The starting design was a 78-residue minibinder against a ketosteroid isomerase-like protein from Nocardia tenerifensis.

Target sequence: MSMRRETAEAEIRQRIDTLTEAMAAKDLGALRRLYASDVVSFDVGAPLRHVGAVAKLDKPAKAFADFENLTYEVRDLTVAVDGSVAFAYGFGRVSGTLKDGTQTEGIWVRDTFCFRKIDRDWVIVHDHVSLPMDFASGTPATDLQPDQPTHEGNTRHASVFESDC

Starting binder: MGLILIVKVKKKDGSDKEYIFYPNNYDANNPDGSKPVTVVTRDADGNYTRESGTLTLSDIKALENDDTTVTVYLFPIL

Folding the sequences together gives this model.
């Protein structure tokens, strides 16, 4: 059981790697093959949902036309697998250079991908992107970073004079 | 459905402006076309104001100088 789950987790991680490669290559065909034809996608912006791979990929297709280059990176990916269903979540960031030379910074967002195994292939049947709002300004938070592990979190009782744990 | 850019202009005095080109339909054939923007301003005292405008990306990028940093963010596309 654990070796089968570990193999499936590696396959899911490979599907996400393929996604980042398709974005960097601006390869819409490779990108489309990762998604079920009837995928349901929740984007950060309107509309409330996209139904179908064509609707889901409209923004990437436009970006491929307008950008000289794109980079998509994923950090802190967690994968869970049970039978023919899996989900993965982490932080994603897309950035690039517009064809007029304008450099863009990416915004770190929360990415969630839901998979089914169909005919030996893991395909995305649902994904969800969210971005925190800065309520004081009423604008999306652009400056948040994925957490980094720190050594400070390893002990709550660092003083040697304490007799408790 | 267009691509959205968020352009943040920060000054050394701690004030900033955030220009949200929404909806911002970047057009490679007319990259400098005037676009509707929402402008959120935070002054040095932390007070926020919000207004509508029509600006070009070039006008905002030209604000960069020794006291002012301009950063262009790509709103999520995936």
């Amino acid at each position: 059981m654990s070796m089968r789950r570990e193999t499936a987790e590696a396959e899911i991680r490979q599907r996400i790697d393929t996604l980042t490669e398709a974005m960097a290559a601006k390869d819409l065909g490779a990108l489309r093959r990762l998604y079920a034809s009837d995928v349901v996608s929740f984007d950060v912006g309107a509309p409330l949902r996209h139904v179908g791979a064509v609707a889901k990929l409209d923004k990437p297709a436009k970006a491929f036309a307008d950008f000289e280059n794109l980079t998509y990176e994923v950090r802190d990916l967690t994968v869970a697998v049970d039978g023919s269903v899996a989900f993965a979540y982490g932080f994603g960031r897309v950035s690039g250079t517009l064809k007029d030379g304008t450099q863009t910074e990416g915004i770190w967002v929360r990415d969630t991908f839901c998979f089914r195994k169909i005919d030996r292939d893991w395909v995305i049947v649902h994904d969800h992107v969210s971005l925190p709002m800065d309520f004081a300004s009423g604008t999306p938070a652009t400056d948040l970073q994925p957490d980094q592990p720190t050594h400070e979190g390893n002990t709550r009782h660092a003083s040697v004079f304490e007799s408790d744990c | 459905m267009g691509l959205i850019l968020i352009v943040k202009v920060k000054k050394k005095d701690g004030s900033d402006k955030e220009y949200i080109f929404y909806p911002n339909n970047y057009d490679a054939n007319n990259p400098d076309g005037s676009k509707p923007v929402t402008v959120v301003t935070r002054d040095a005292d932390g007070n926020y104001t919000r207004e509508s405008g029509t600006l070009t990306l070039s006008d905002i990028k030209a604000l960069e100088n020794d006291d002012t940093t301009v950063t262009v963010y790509l709103f999520p596309i995936l």

The binder's fifth strand lay along the target, with Val72 and Leu74 forming backbone hydrogen bonds to target Glu105. Binder residues 74 to 78 covered a largely nonpolar surface, while Leu3 rested against a target helix. All structures and binding effects described here were computed and would need experimental confirmation. Each variant was compared with the reference, the best design up to that point.

The first variant had tyrosine in place of Leu3, which had touched target Ala63 and Asp66. Predicted affinity rose. Tyr3 kept both neighbors, reached target Lys59, Lys62 and Phe67, and hydrogen-bonded to Asp66. The ring probably covered more of the helix while its hydroxyl suited the acidic side chain. This design became the reference.

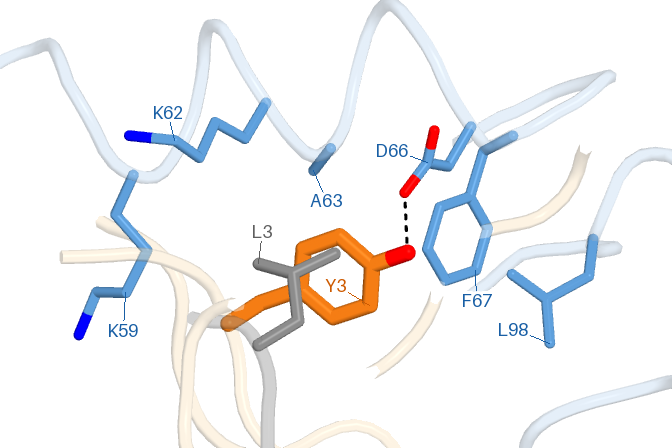
Tyrosine in place of Leu3 near target Ala63, Asp66 and Phe67, with the old side chain gray, the new one orange and target residues blue. Here and below, any dashes link polar atoms that lie close in one sampled model; the text goes by what most predictions agree on, which may be fewer bonds.

The next variant combined histidine in place of Tyr3, valine in place of Ile20 and Ile77, and lysine in place of Val72. On the target, Tyr3 had covered the helix, Ile20 had grazed Thr139, Val72 had met Thr102 and Glu105, and Ile77 had touched Met23, Lys59, Ala63 and Val94. The result was a large predicted loss. No reliable binding arrangement emerged, and no single replacement could be blamed.

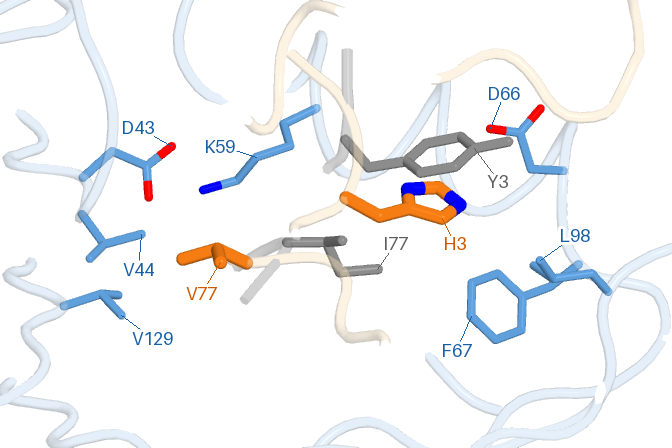
Valine in place of Ile77 and histidine in place of Tyr3, with target Val44, Lys59, Asp66 and Phe67.

Lysine was then tried in place of Leu5, a first-strand residue that only brushed target Leu98 and Thr104. Predicted affinity fell sharply, and the binder's position became uncertain. Such light contacts did not explain the loss, although leucine may have supported the binder's own fold.

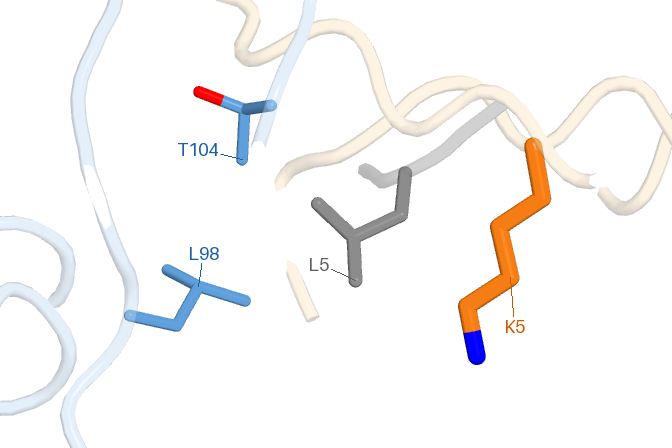
Lysine in place of Leu5, with target Leu98 and Thr104.

Another variant carried tyrosine in place of Thr38, a third-strand residue with no lasting target contact. It was expected to be a weaker binder. Tyr38 found no partner either, and hydrogen bonds from binder Lys8 and Glu18 to target Thr142 and Thr139 disappeared. The bulky ring may have disturbed the sheet indirectly.

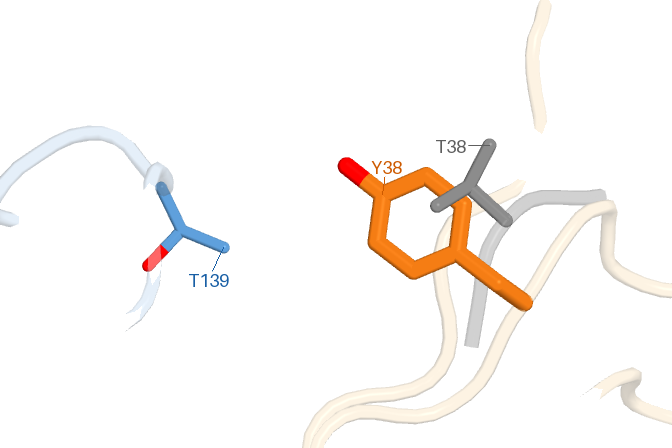
Tyrosine in place of Thr38, with target Thr139.

Tyrosine was also tested in place of Phe75, which had packed against target Val44, Leu131 and Pro140. Predicted affinity decreased. Tyr75 touched target Val44 and Val109 and hydrogen-bonded to Lys59, while binder Tyr3 lost several helix contacts. The added hydroxyl probably drew the ring toward a polar partner at the expense of nonpolar packing.

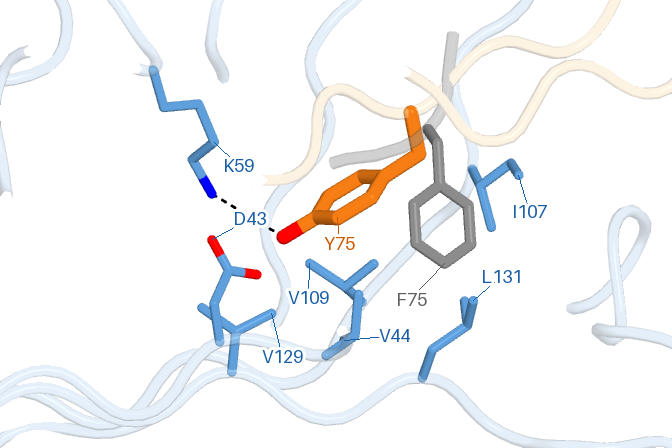
Tyrosine in place of Phe75, with target Val44, Lys59, Val109 and Leu131.

The following variant had glutamate in place of Leu5, phenylalanine in place of Arg50, methionine in place of Leu74 and valine in place of Leu78. Leu5 had made only light contact, and Arg50 had bonded to the target backbone at Ser137 and Gly138. Leu74 had packed on target Phe67, Val94 and Ser95, and Leu78 on target Leu19, Met23, Leu31 and Tyr72. Together they gave a predicted loss. Met74 additionally reached target Leu70 and Thr104, but Glu5 had no stable partner, Phe50 could not supply arginine's hydrogen bonds, and the shorter Val78 lost Leu19. These costs may have outweighed the added packing.

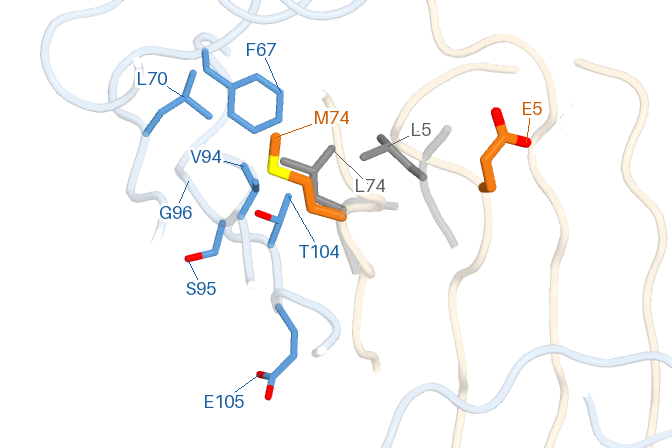
Methionine in place of Leu74 and glutamate in place of Leu5, with target Phe67, Leu70, Val94 and Thr104.

Next came alanine in place of Gly2 and Leu57, valine in place of Leu5, and leucine in place of Arg50. Apart from Arg50, with its bonds to the target backbone, these residues had only skimmed the target. This variant was expected to be a much weaker binder. It could not be placed with confidence, leaving the individual effects unresolved.

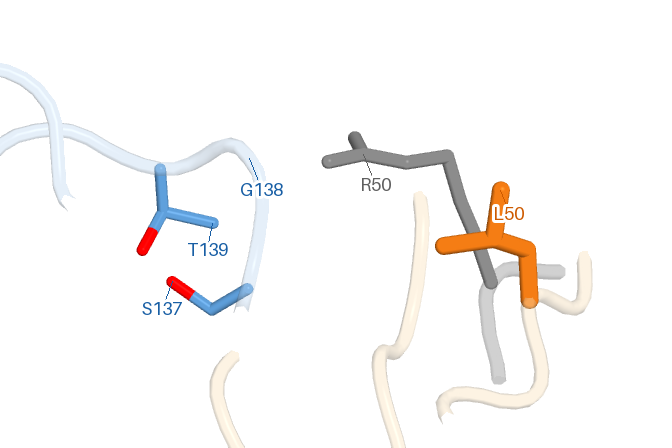
Leucine in place of Arg50, overlaid on the reference pose, with target Ser137, Gly138 and Thr139.

A further variant put tyrosine in place of Leu5, valine in place of Tyr26, alanine in place of Lys61 and methionine in place of Leu74. Leu5 and Tyr26 had bordered target Leu98, Tyr26 and Lys61 had hydrogen-bonded to target Asp100 and Thr102 respectively, and Leu74 had anchored the fifth strand. Predicted affinity fell steeply. No dependable complex resulted, perhaps partly because two hydrogen-bonding side chains had gone from the same target loop.

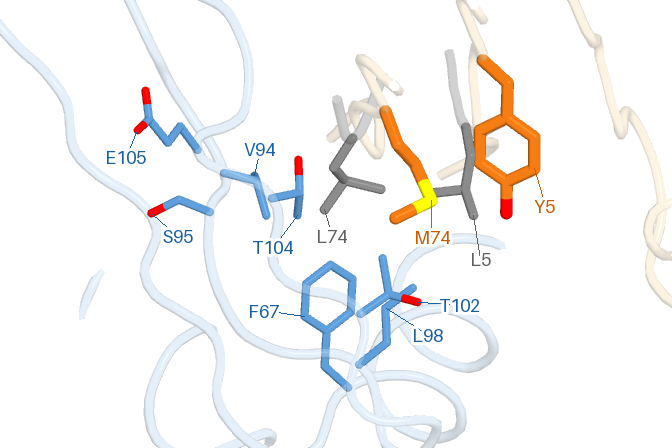
Methionine in place of Leu74 and tyrosine in place of Leu5, with target Phe67, Val94, Leu98 and Thr104.

Proline was introduced in place of Glu18, a second-strand residue that had touched and hydrogen-bonded to target Thr139. The outcome was a predicted loss. Pro18 made no lasting target contact. Proline lacks both a polar side chain and a backbone amide hydrogen, so it may have weakened the strand as well as removing the bond.

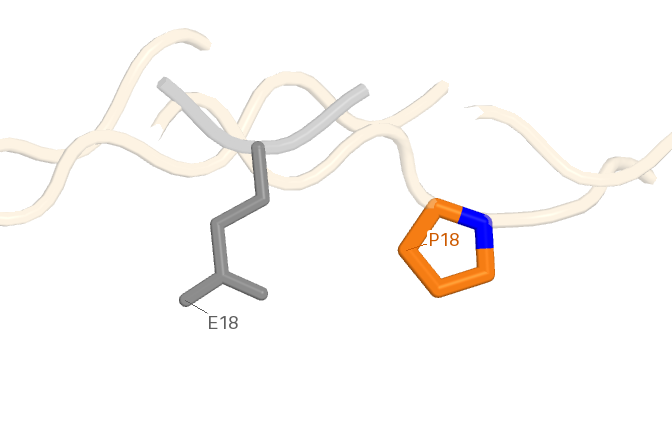
Proline in place of Glu18, with the old binder overlaid on the new pose and no target residue near enough to draw.

Asparagine was tried in place of Pro76, which had packed on target Val109, Val129 and Leu131 and bonded to Lys59 through its backbone. Predicted affinity was essentially unchanged, and the reference was retained. Asn76 made only glancing contacts, while binder Ile77 gained target Leu70. Proline's packing was apparently dispensable.

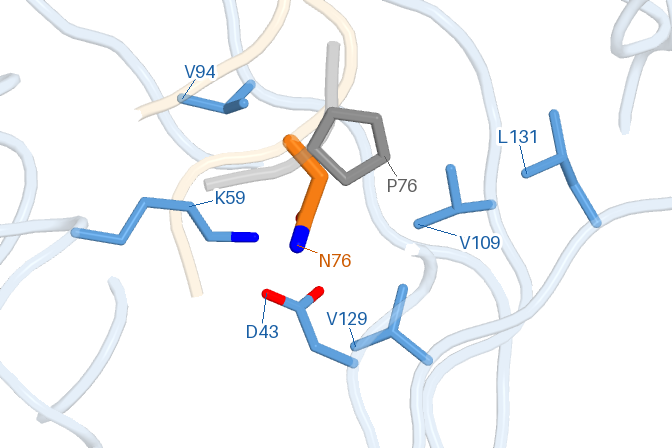
Asparagine in place of Pro76, with target Lys59, Val109, Val129 and Leu131.

The next replacement was tyrosine in place of Thr71, which had rested on target Glu105. Predicted affinity decreased. Tyr71 had no stable partner, and binder Ile6, Glu18 and Tyr73 lost contacts along the target loop from Thr139 to Thr142. The compact, strand-favoring threonine probably fitted this edge better.

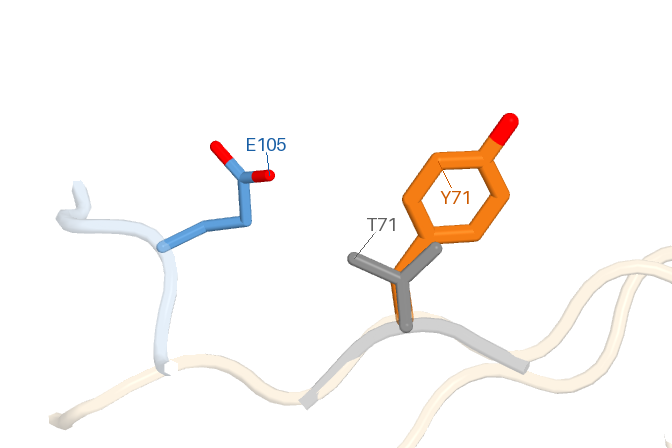
Tyrosine in place of Thr71, with target Glu105.

Another combination had tryptophan in place of Met1, arginine in place of Tyr3, threonine in place of Val72 and serine in place of Tyr73. Met1 had bonded through its backbone to target Asp58, and Tyr3 had covered the helix. Val72 had paired with target Glu105, and Tyr73 had packed on target Glu105, Ile107 and Thr142. A large predicted loss followed. The binder sat differently, with Trp1 occupying the former Tyr3 site and the other new residues lacking steady contacts. An aromatic ring on the helix was apparently insufficient without that strand pairing.

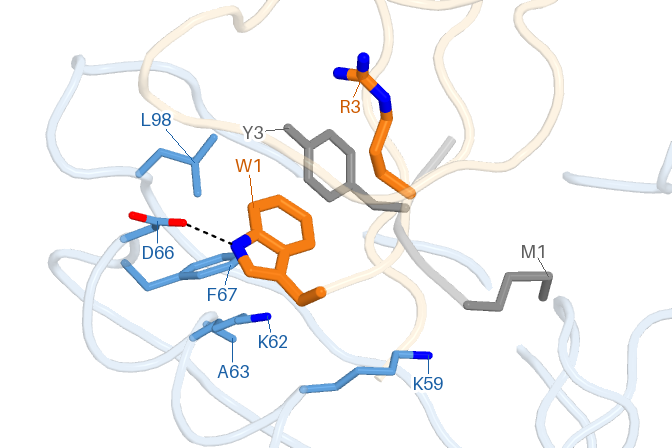
Tryptophan in place of Met1 and arginine in place of Tyr3, with the old binder overlaid on the new pose near target Lys62, Asp66 and Phe67.

Glutamate was then tested in place of Lys61, the binder helix residue that had hydrogen-bonded to target Thr102. Predicted affinity fell markedly, and no trustworthy placement was found. The replacement removed a hydrogen-bond donor and may have brought negative charge too near target Asp100.

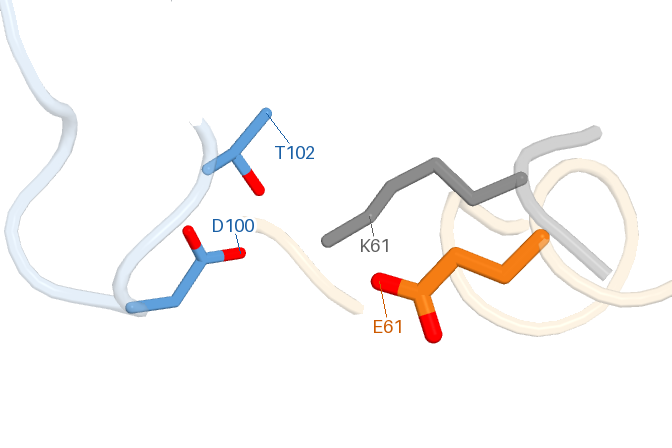
Glutamate in place of Lys61, with target Asp100 and Thr102.

The next variant had lysine in place of Glu18, isoleucine in place of Pro76, and aspartate in place of Val37 and Ile77. Glu18 had bonded to target Thr139, Val37 had lacked steady contact, and Pro76 and Ile77 had lain on the nonpolar surface. Predicted affinity increased, and this design became the reference. Lys18 kept the Thr139 bond and added one to the backbone of target Pro140, while Asp37 made no lasting contact. Ile76 packed on target Ala63, Leu70 and Val94, partly taking over from Ile77. Asp77 bonded to the target backbone at Val44 and Gly45, despite the nearby like charge of Asp43. This division of nonpolar and polar roles may have helped, but no replacement was isolated.

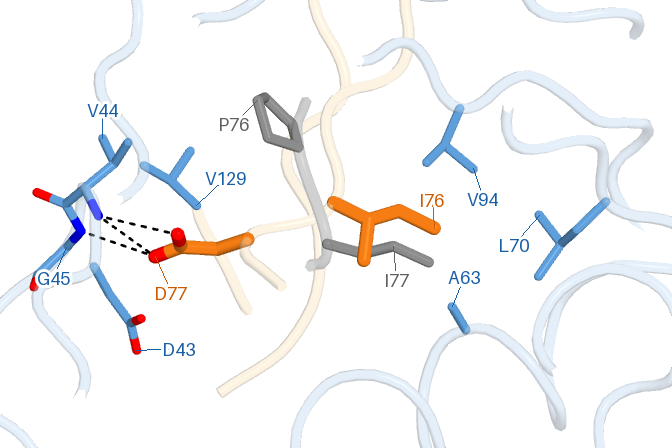
Aspartate in place of Ile77 and isoleucine in place of Pro76, with target Asp43, Val44, Gly45, Leu70 and Val94.

That reference then received phenylalanine in place of Tyr3, lysine in place of Asp27, glutamate in place of Ala28 and threonine in place of Tyr73. Tyr3 and Ala28 had contacted target Asp66, Asp27 had grazed target Lys62, and Tyr73 had packed on the target and bonded to its Asp143. The variant was expected to be a far weaker binder. Its placement was unreliable, possibly reflecting the loss of both tyrosines' hydrogen bonds or new charges facing like charges.

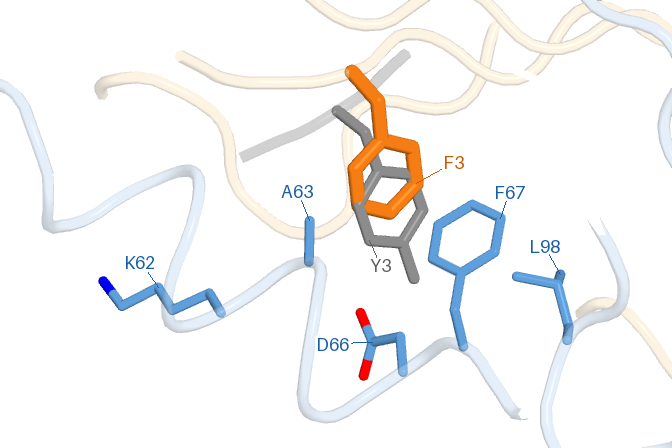
Phenylalanine in place of Tyr3, with target Lys62, Ala63, Asp66 and Phe67.

Another variant carried lysine in place of Tyr3, aspartate in place of Ile6, isoleucine in place of Lys18 and tyrosine in place of Phe75. On the target, Tyr3 had covered the helix, Ile6 had touched Pro140 and Thr142, Lys18 had bonded to Thr139 and Pro140, and Phe75 had met Val44, Val109, Val129 and Leu131. Predicted affinity decreased greatly. Lys3 formed a salt bridge with target Asp66 but lost the ring's packing, and Ile18 lost lysine's bonds. Asp6 and Tyr75 bonded to target Thr142 and Asp43 but gave up Pro140 and Leu131. The new polar contacts apparently could not make up the difference.

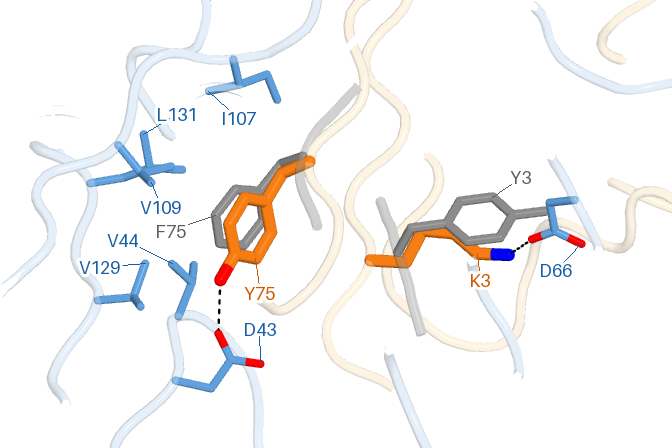
Tyrosine in place of Phe75 and lysine in place of Tyr3, with target Asp43, Val44, Asp66 and Leu131.

The best design overall carried Tyr3, Lys18, Asp37, Ile76 and Asp77. It showed a large predicted gain over the start, with a confidently modelled interface.

Final binder: MGYILIVKVKKKDGSDKKYIFYPNNYDANNPDGSKPDTVVTRDADGNYTRESGTLTLSDIKALENDDTTVTVYLFIDL

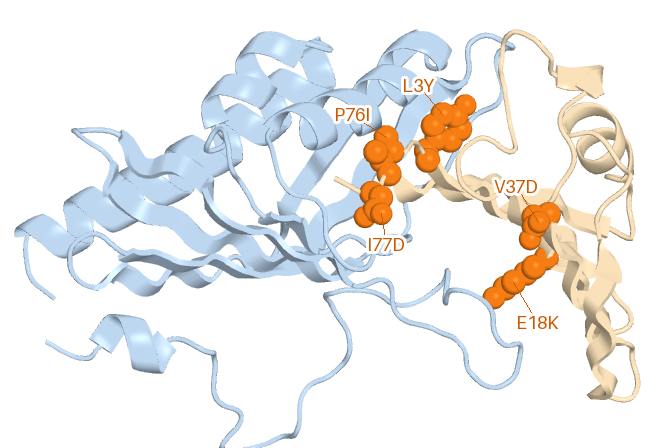
The whole final complex, with the target pale blue, the binder pale orange and side chains differing from the start as orange spheres.

For this target, the predictions favored a binder strand paired with target Glu105 and Ile107, carrying nonpolar side chains at positions 74 to 76, particularly Phe75. They also favored Tyr3 against the target helix, compact Thr71, and Lys61 as a donor to target Thr102. Binder Lys18, Ile76 and Asp77 were supported only as a group with Asp37, and Tyr73 only by its contacts and by combined replacements. The predictions argued against lysine in place of Leu5, proline at 18, glutamate at 61, and tyrosine at 38, 71 or 75. More generally, they disfavored trading broad packing for isolated polar contacts.